Oily side chains and charged ones lie side by side on the helices of the molecular chaperone Skp, so a binder must cover the first kind without leaving the second short of water or a partner.

The target sequence: MNVRVIIAGLLMLATSGTSAQMDTDMTIGYVNPGRVSDEAPQADAARQRLQEEFAPRDEEIVALQESLRALEDRLASERMSLDSEAEQALRRRIVNQRRQIQRQQEIFREDFNLRRNESLGDLQRRILRVVERFAEEQGYDLVVSDGVVFASDAVNITDRIIERLERQYEQRNDDDDE

The starting design, a 64-residue minibinder with two helices: SDESEERFLEAAIKALDDAMFFLSDIILSSGDPELRETAQDAYLDLFQAQSRFERELRKIRAAR

Predicted starting complex, target first:
């Protein structure tokens, strides 16, 4: 699996093939998906939204795990001094806390996977639309991003795609974190 | 020392971003359900590690 497949899949579908030439010449573009991921403001915003939404929830789970560790340490340090009922109550508390943490981790994982897949899909579609429109307007027959060993500066449209994405982002002026 | 730790944390966060980018490709495009599940699990692990490094970076910057 090539590291650029997210963009490559989208970009292979972006070619129009018709506008620049009426004969045998082809106009081919190359987009570097790693650079788009690093430099496009939509990509940075998507990463920031995931961090803002899920980092605090992860911290809450970590705090629960630390609380559990304190109960486990108490059991280990006090078992000689606890009577049978107190020890059993502490063990039951530990089991219940482990179950609670496990449930919270499962909910977190499910929510994260869903939100991440939505975010990645949305970003992928946005980039594809920009590349497709750019290719149609500029007369590109094919745009590639995957499996490319070499692309000269003449065919490399990465900077122009990023610039188009930057302008699109500025025009919306949206707070995506609502 | 704090400046060195800040640079290391920034580099680690960037490396985690790069790794998650590659995992995203597998998550979106692989036809193998077991491989997709493995990539999703790995992505989450790296995200959680990155969140921890971000927290440490904020502590270092706040102390300066």
């Amino acid at each position: 699996m090539n590291v650029r497949v997210i963009i490559a899949g989208l970009l292979m579908l972006a070619t129009s093939g018709t506008s620049a030439q009426m004969d045998t010449d082809m106009t081919i573009g190359y987009v570097n998906p790693g650079r788009v991921s690093d430099e496009a403001p939509q990509a940075d915003a998507a990463r920031q939204r995931l961090q803002e939404e899920f980092a605090p929830r992860d911290e809450e789970i970590v705090a629960l795990q630390e609380s559990l560790r304190a109960l486990e340490d108490r059991l280990a340090s006090e078992r000689m001094s606890l009577d049978s009922e107190a020890e059993q109550a502490l063990r039951r508390r530990i089991v219940n806390q482990r179950r609670q943490i496990q449930r919270q981790q499962e909910i977190f994982r499910e929510d994260f996977n869903l939100r991440r897949n939505e975010s990645l899909g949305d970003l992928q579609r946005r980039i594809l639309r920009v590349v497709e429109r750019f290719a149609e307007e500029q007369g590109y027959d094919l745009v590639v991003s995957d499996g490319v060993v070499f692309a000269s500066d003449a065919v490399n449209i990465t900077d122009r795609i990023i610039e188009r994405l930057e302008r699109q982002y500025e025009q919306r002026n949206d707070d995506d974190d609502e | 020392s704090d400046e060195s730790e800040e640079r290391f944390l920034e580099a680690a966060i960037k490396a985690l971003d790069d790794a998650m980018f590659f995992l995203s490709d597998i998550i979106l495009s692989s036809g193998d359900p077991e491989l997709r599940e493995t990539a999703q699990d790995a992505y989450l692990d790296l995200f959680q590690a990155q969140s921890r490094f971000e927290r440490e970076l904020r502590k270092i910057r706040a102390a300066r």

Every structure here, like every gain, loss or tie, is computed rather than measured. The baseline is the best design so far.

## Round 1

What happens with asparagine in place of Asp18, tryptophan in place of Phe21 and histidine in place of Ser51? The design ranks far worse. Asn18 removes a like charge near target Asp38, but Trp21 meets target Leu123 instead of Pro33, Gly34 and Ser37, perhaps because it is too bulky there. His51 adds a hydrogen bond to target Glu59, while binder Asp41 loses its salt bridge to target Arg109.

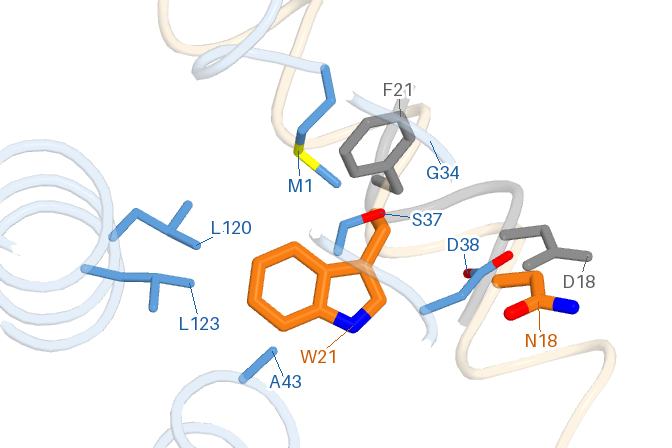
Tryptophan replacing Phe21 and asparagine replacing Asp18 near target Asp38 and Leu123, with old side chains gray, new ones orange and target residues blue. In every panel, a dashed line is a polar contact in that particular model; the description keeps to bonds found in a majority of the models.

## Round 2

How about valine in place of Phe21, glutamate in place of Gln40 and serine in place of Tyr43? Predicted binding is much weaker. Val21 only grazes the target. Ser43 hydrogen-bonds to target Arg116, but binder positions 27, 40 and 43 all stop lying against that arginine. Removing the rings probably leaves too little surface covered.

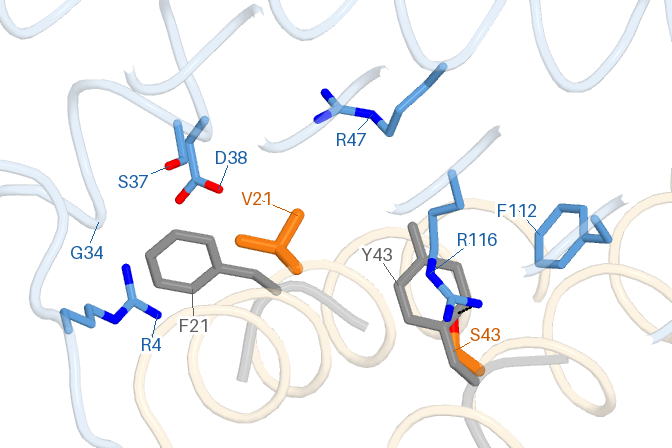
Valine replacing Phe21 and serine replacing Tyr43, with target Ser37, Phe112 and Arg116.

## Round 3

What follows from leucine in place of Ile26, glutamine in place of Asp41, tryptophan in place of Leu44 and valine in place of Phe47? The set is predicted to be very harmful. No reliable complex emerges, so only the old contacts offer clues. Binder Leu44 and Phe47 cover target Phe54, Phe108 and Phe112 between them, a fit that resizing both may spoil.

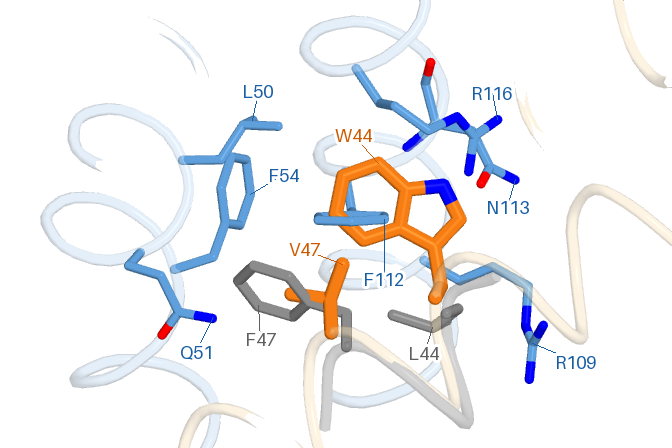
Tryptophan replacing Leu44 and valine replacing Phe47, overlaid on the earlier pose near target Phe54 and Phe112.

## Round 4

And tyrosine in place of Gln40, threonine in place of Phe47 and leucine in place of Arg55? These are expected to reduce affinity sharply. The binder's placement becomes uncertain. Threonine offers much less oily surface than phenylalanine, and leucine cannot reproduce the salt bridge to target Glu59; either could matter.

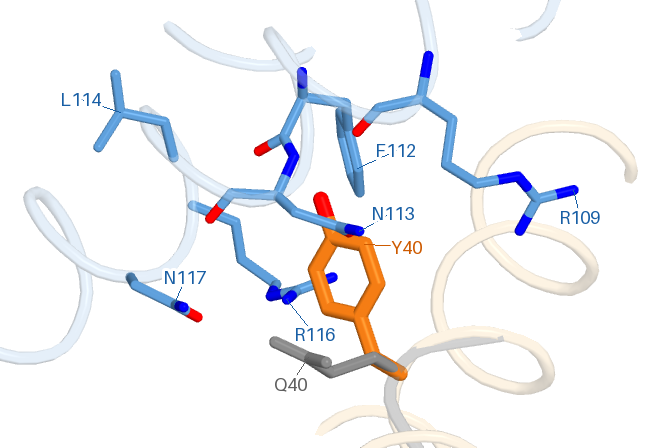
Tyrosine replacing Gln40, overlaid on the earlier pose near target Arg116 and Asn117.

## Round 5

Where do valine in place of Ser30 and of Gln48, asparagine in place of Ser51 and threonine in place of Arg55 lead? The variant ranks worse. Loop position 30 still has no lasting contact. The other changes give up hydrogen bonds to target Asp58 and Gln51 and the salt bridge to target Glu59, plausibly loosening this polar stretch.

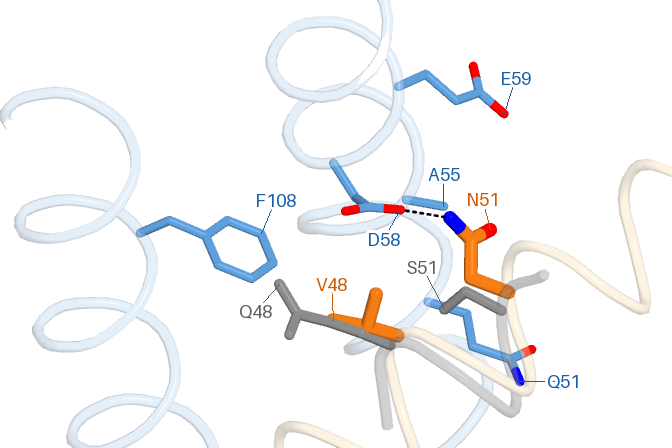
Valine replacing Gln48 and asparagine replacing Ser51, with target Gln51, Asp58 and Phe108.

## Round 6

What of tyrosine in place of Phe21, lysine in place of Ile27, methionine in place of Asp41 and asparagine in place of Gln50? Predicted binding is far weaker, with no dependable arrangement. Binder Ile27 rests on target Arg116, which might repel a lysine, and methionine lacks the charge to pair with target Arg109.

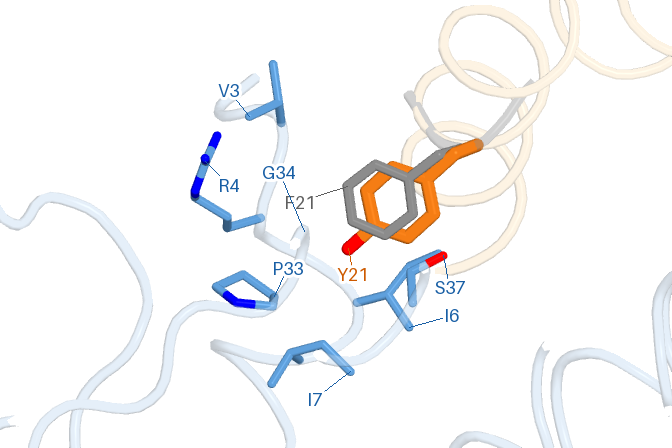
Tyrosine replacing Phe21, overlaid on the earlier pose near target Pro33, Gly34 and Ser37.

## Round 7

How does the binder fare with asparagine in place of Phe22, histidine in place of Gln40 and aspartate in place of Phe47? It ranks much worse and cannot be placed with confidence. Aspartate is a likely culprit, since burying a charge against target Leu50, Phe54 and Phe112 would be costly.

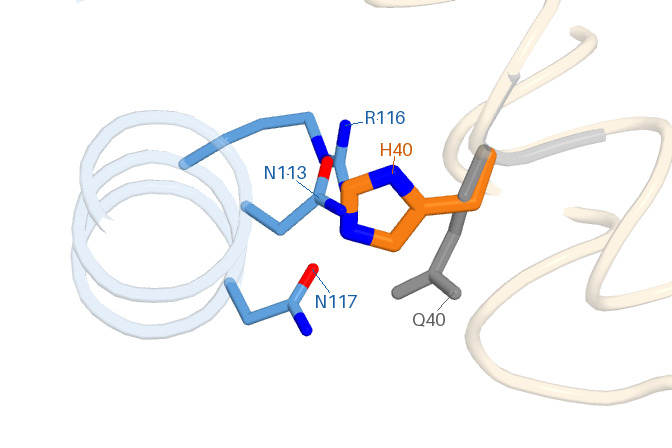
Histidine replacing Gln40, overlaid on the earlier pose near target Asn113, Arg116 and Asn117.

## Round 8

What comes of lysine in place of Gln40, leucine in place of Ser51 and methionine in place of Glu54? The trio is predicted to be helpful and joins the baseline. Where serine hydrogen-bonds to target Gln51, leucine spreads across target Gln51, Phe54, Ala55 and Asp58. Met54 brings an idle position against the same glutamine. This added coverage seems to outweigh position 40's lost hydrogen bonds to target Arg116 and Asn117.

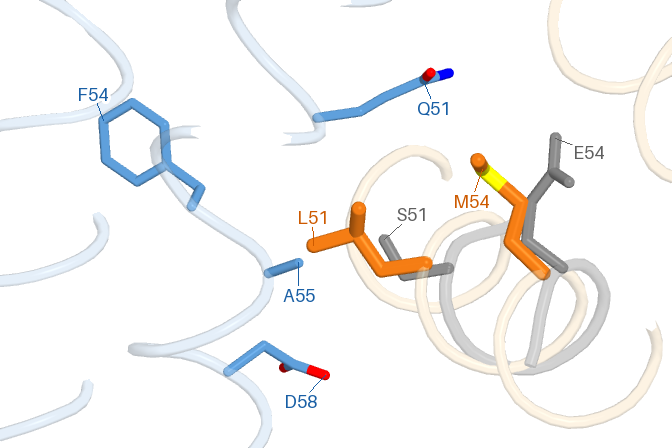
Leucine replacing Ser51 and methionine replacing Glu54, with target Gln51, Phe54, Ala55 and Asp58.

## Round 9

What about glutamate in place of Asp17, histidine in place of Leu44, proline in place of Phe47 and valine in place of Arg52? The result ranks far worse than the new baseline, without a trustworthy complex. Proline tends to break helices, and histidine is probably a poorer partner than leucine for target Phe108 and Phe112.

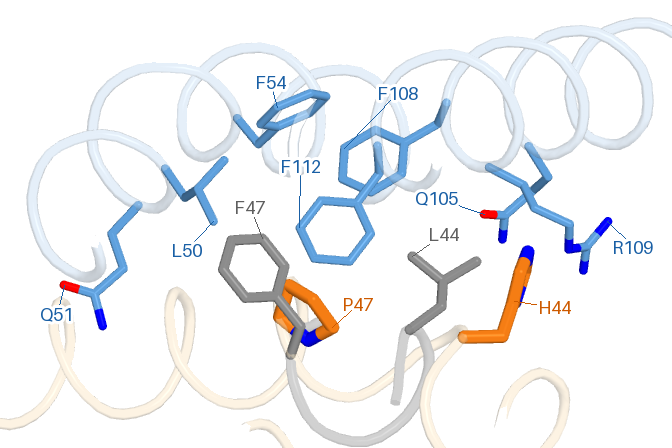
Proline replacing Phe47 and histidine replacing Leu44, overlaid on the earlier pose near target Phe54, Phe108 and Phe112.

## Round 10

What should we expect from tyrosine in place of Phe21, isoleucine in place of Phe47, methionine in place of Gln48 and lysine in place of Arg55? Predicted binding is much weaker. The binder shifts: Ile47 leaves target Leu50 and Phe54 for Phe108 and Arg109, and Tyr21 merely brushes target Arg116. Similar chemistry apparently does not guarantee the same fit.

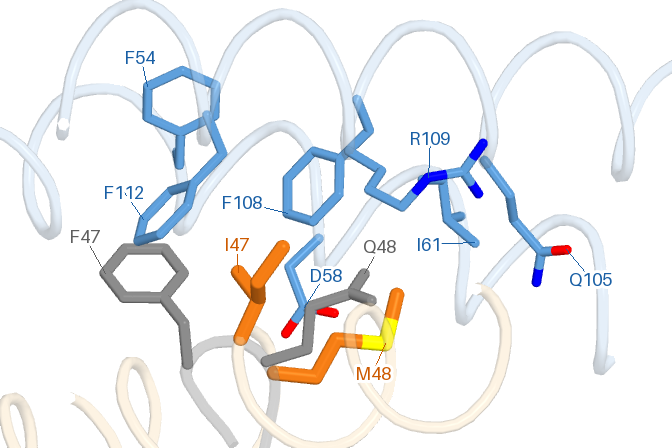
Isoleucine replacing Phe47 and methionine replacing Gln48, with target Ile61, Phe108 and Phe112.

## Round 11

How do alanine in place of Ser24, methionine in place of Leu28, tryptophan in place of Ser29 and histidine in place of Tyr43 perform? They are expected to enhance affinity, and all carry forward. Leu28 hardly reaches target Leu120, whereas Met28 nestles among target Ser37, Leu120, Leu123 and Gln124. Trp29 takes a previously unengaged position onto target Pro33, Gln124, Ile127 and Leu128.

Ala24 stays on target Leu120, and His43 keeps a ring against target Phe112 and Arg116 while hydrogen-bonding to the latter. Burying more oily surface likely drives the gain, despite binder Lys14 losing its salt bridge to target Asp38.

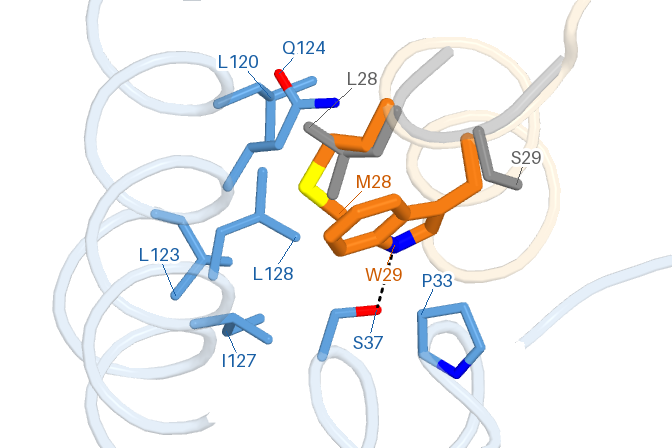
Methionine replacing Leu28 and tryptophan replacing Ser29 near target Leu123, Ile127 and Leu128, with the old binder overlaid on the new pose.

## Round 12

And asparagine in place of Phe21 and of Asp25, glutamine in place of Lys40 and lysine in place of Arg58? Together they are predicted to be harmless, and the baseline stands. Asn21 trades contact with target Asp38 for a hydrogen bond to target Arg47, and Asn25 bonds to target Gly34 and Asp38 instead of Ser37. These may offset position 58's lost salt bridge to target Glu59.

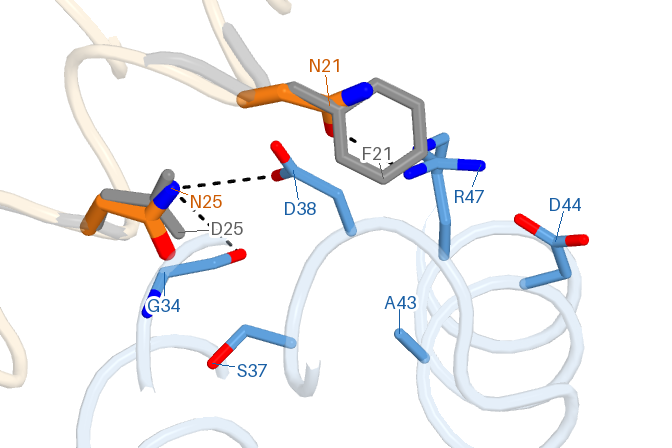
Asparagine replacing both Asp25 and Phe21, with target Gly34, Asp38 and Arg47.

## Round 13

What do glutamine in place of Asp17, lysine in place of Arg36 and alanine in place of Leu44 do? The design ranks about the same and is not kept. Gln17 turns a salt bridge with target Arg47 into a hydrogen bond. Ala44 loses target Phe108, though new hydrogen bonds from binder Asp41 and Gln48 may compensate.

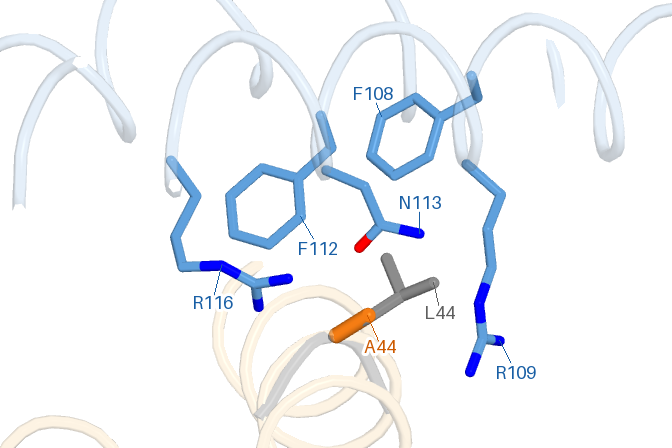
Alanine replacing Leu44, with target Phe108, Arg109 and Phe112.

## Round 14

What if we combine asparagine in place of Asp25, alanine in place of Leu44 and lysine in place of Arg58? Predicted binding is far weaker. Asn25 only skims target Gly34 and Ser37, Ala44 retains just target Phe112, and Lys58 misses target Glu59. Each change also appears in a harmless set, so its cost seems to depend on its company.

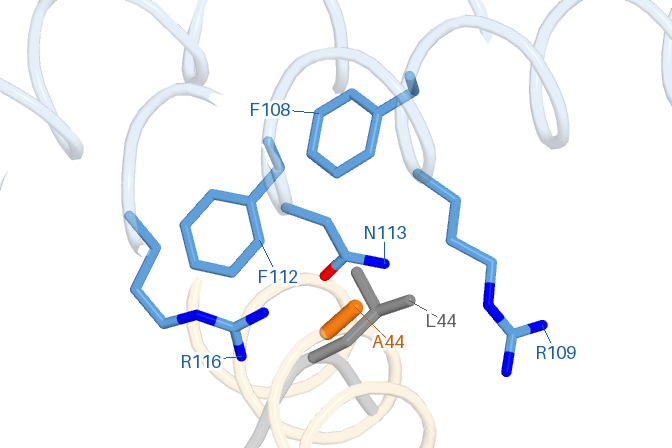
Alanine replacing Leu44, beside target Phe108, Phe112 and Arg116.

## Round 15

How about serine in place of Asp32, lysine in place of Glu37 and alanine in place of Leu44? The set is predicted to be very harmful, leaving the binder's position unresolved. Alanine presumably covers less than leucine, but binder Asp32 and Glu37 have no stable target partners, so the contacts do not explain so large a drop.

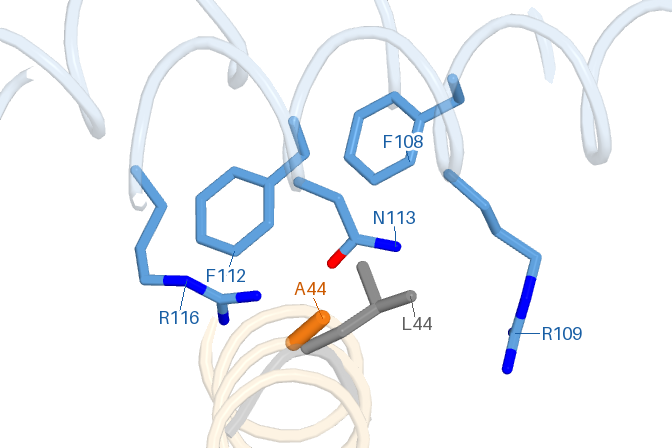
Alanine replacing Leu44, overlaid on the earlier pose near target Phe108, Arg109 and Phe112.

## What Skp asks of a binder

The best design carries the changes of rounds 8 and 11 and ranks far better than the start, with a confidently predicted interface: SDESEERFLEAAIKALDDAMFFLADIIMWSGDPELRETAKDAHLDLFQAQLRFMRELRKIRAAR

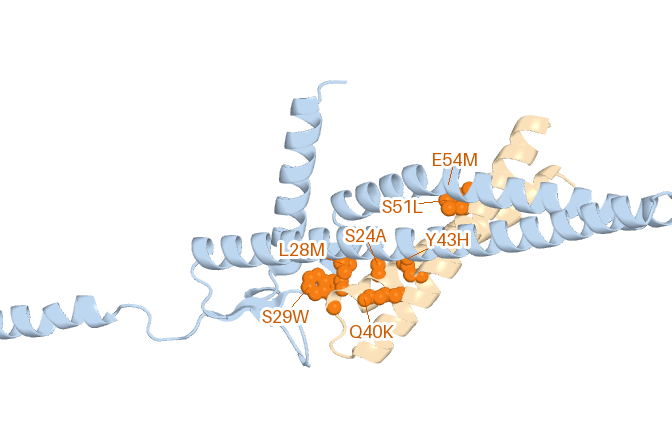
The whole final complex, with the target pale blue, the binder pale orange and side chains differing from the start as orange spheres.

The predictions favor large nonpolar side chains on both binder helices: Phe47, Leu44 and Leu51 over the target's phenylalanines, Met54 alongside, and Met28 and Trp29 along the target stretch from Leu120 to Leu128. Around these they favor polar partners, with binder Asp17 meeting target Arg47, binder His43 meeting target Arg116, and binder Gln48, Arg52 and Arg58 facing target Asp58 and Glu59.

They argue against replacing Phe47, since every set that does so ranks far worse, and against shedding several polar contacts without compensation. Replacing Phe21 or shrinking Leu44 is tolerated only in some company. Because the changes always come in groups, each position's share remains an inference.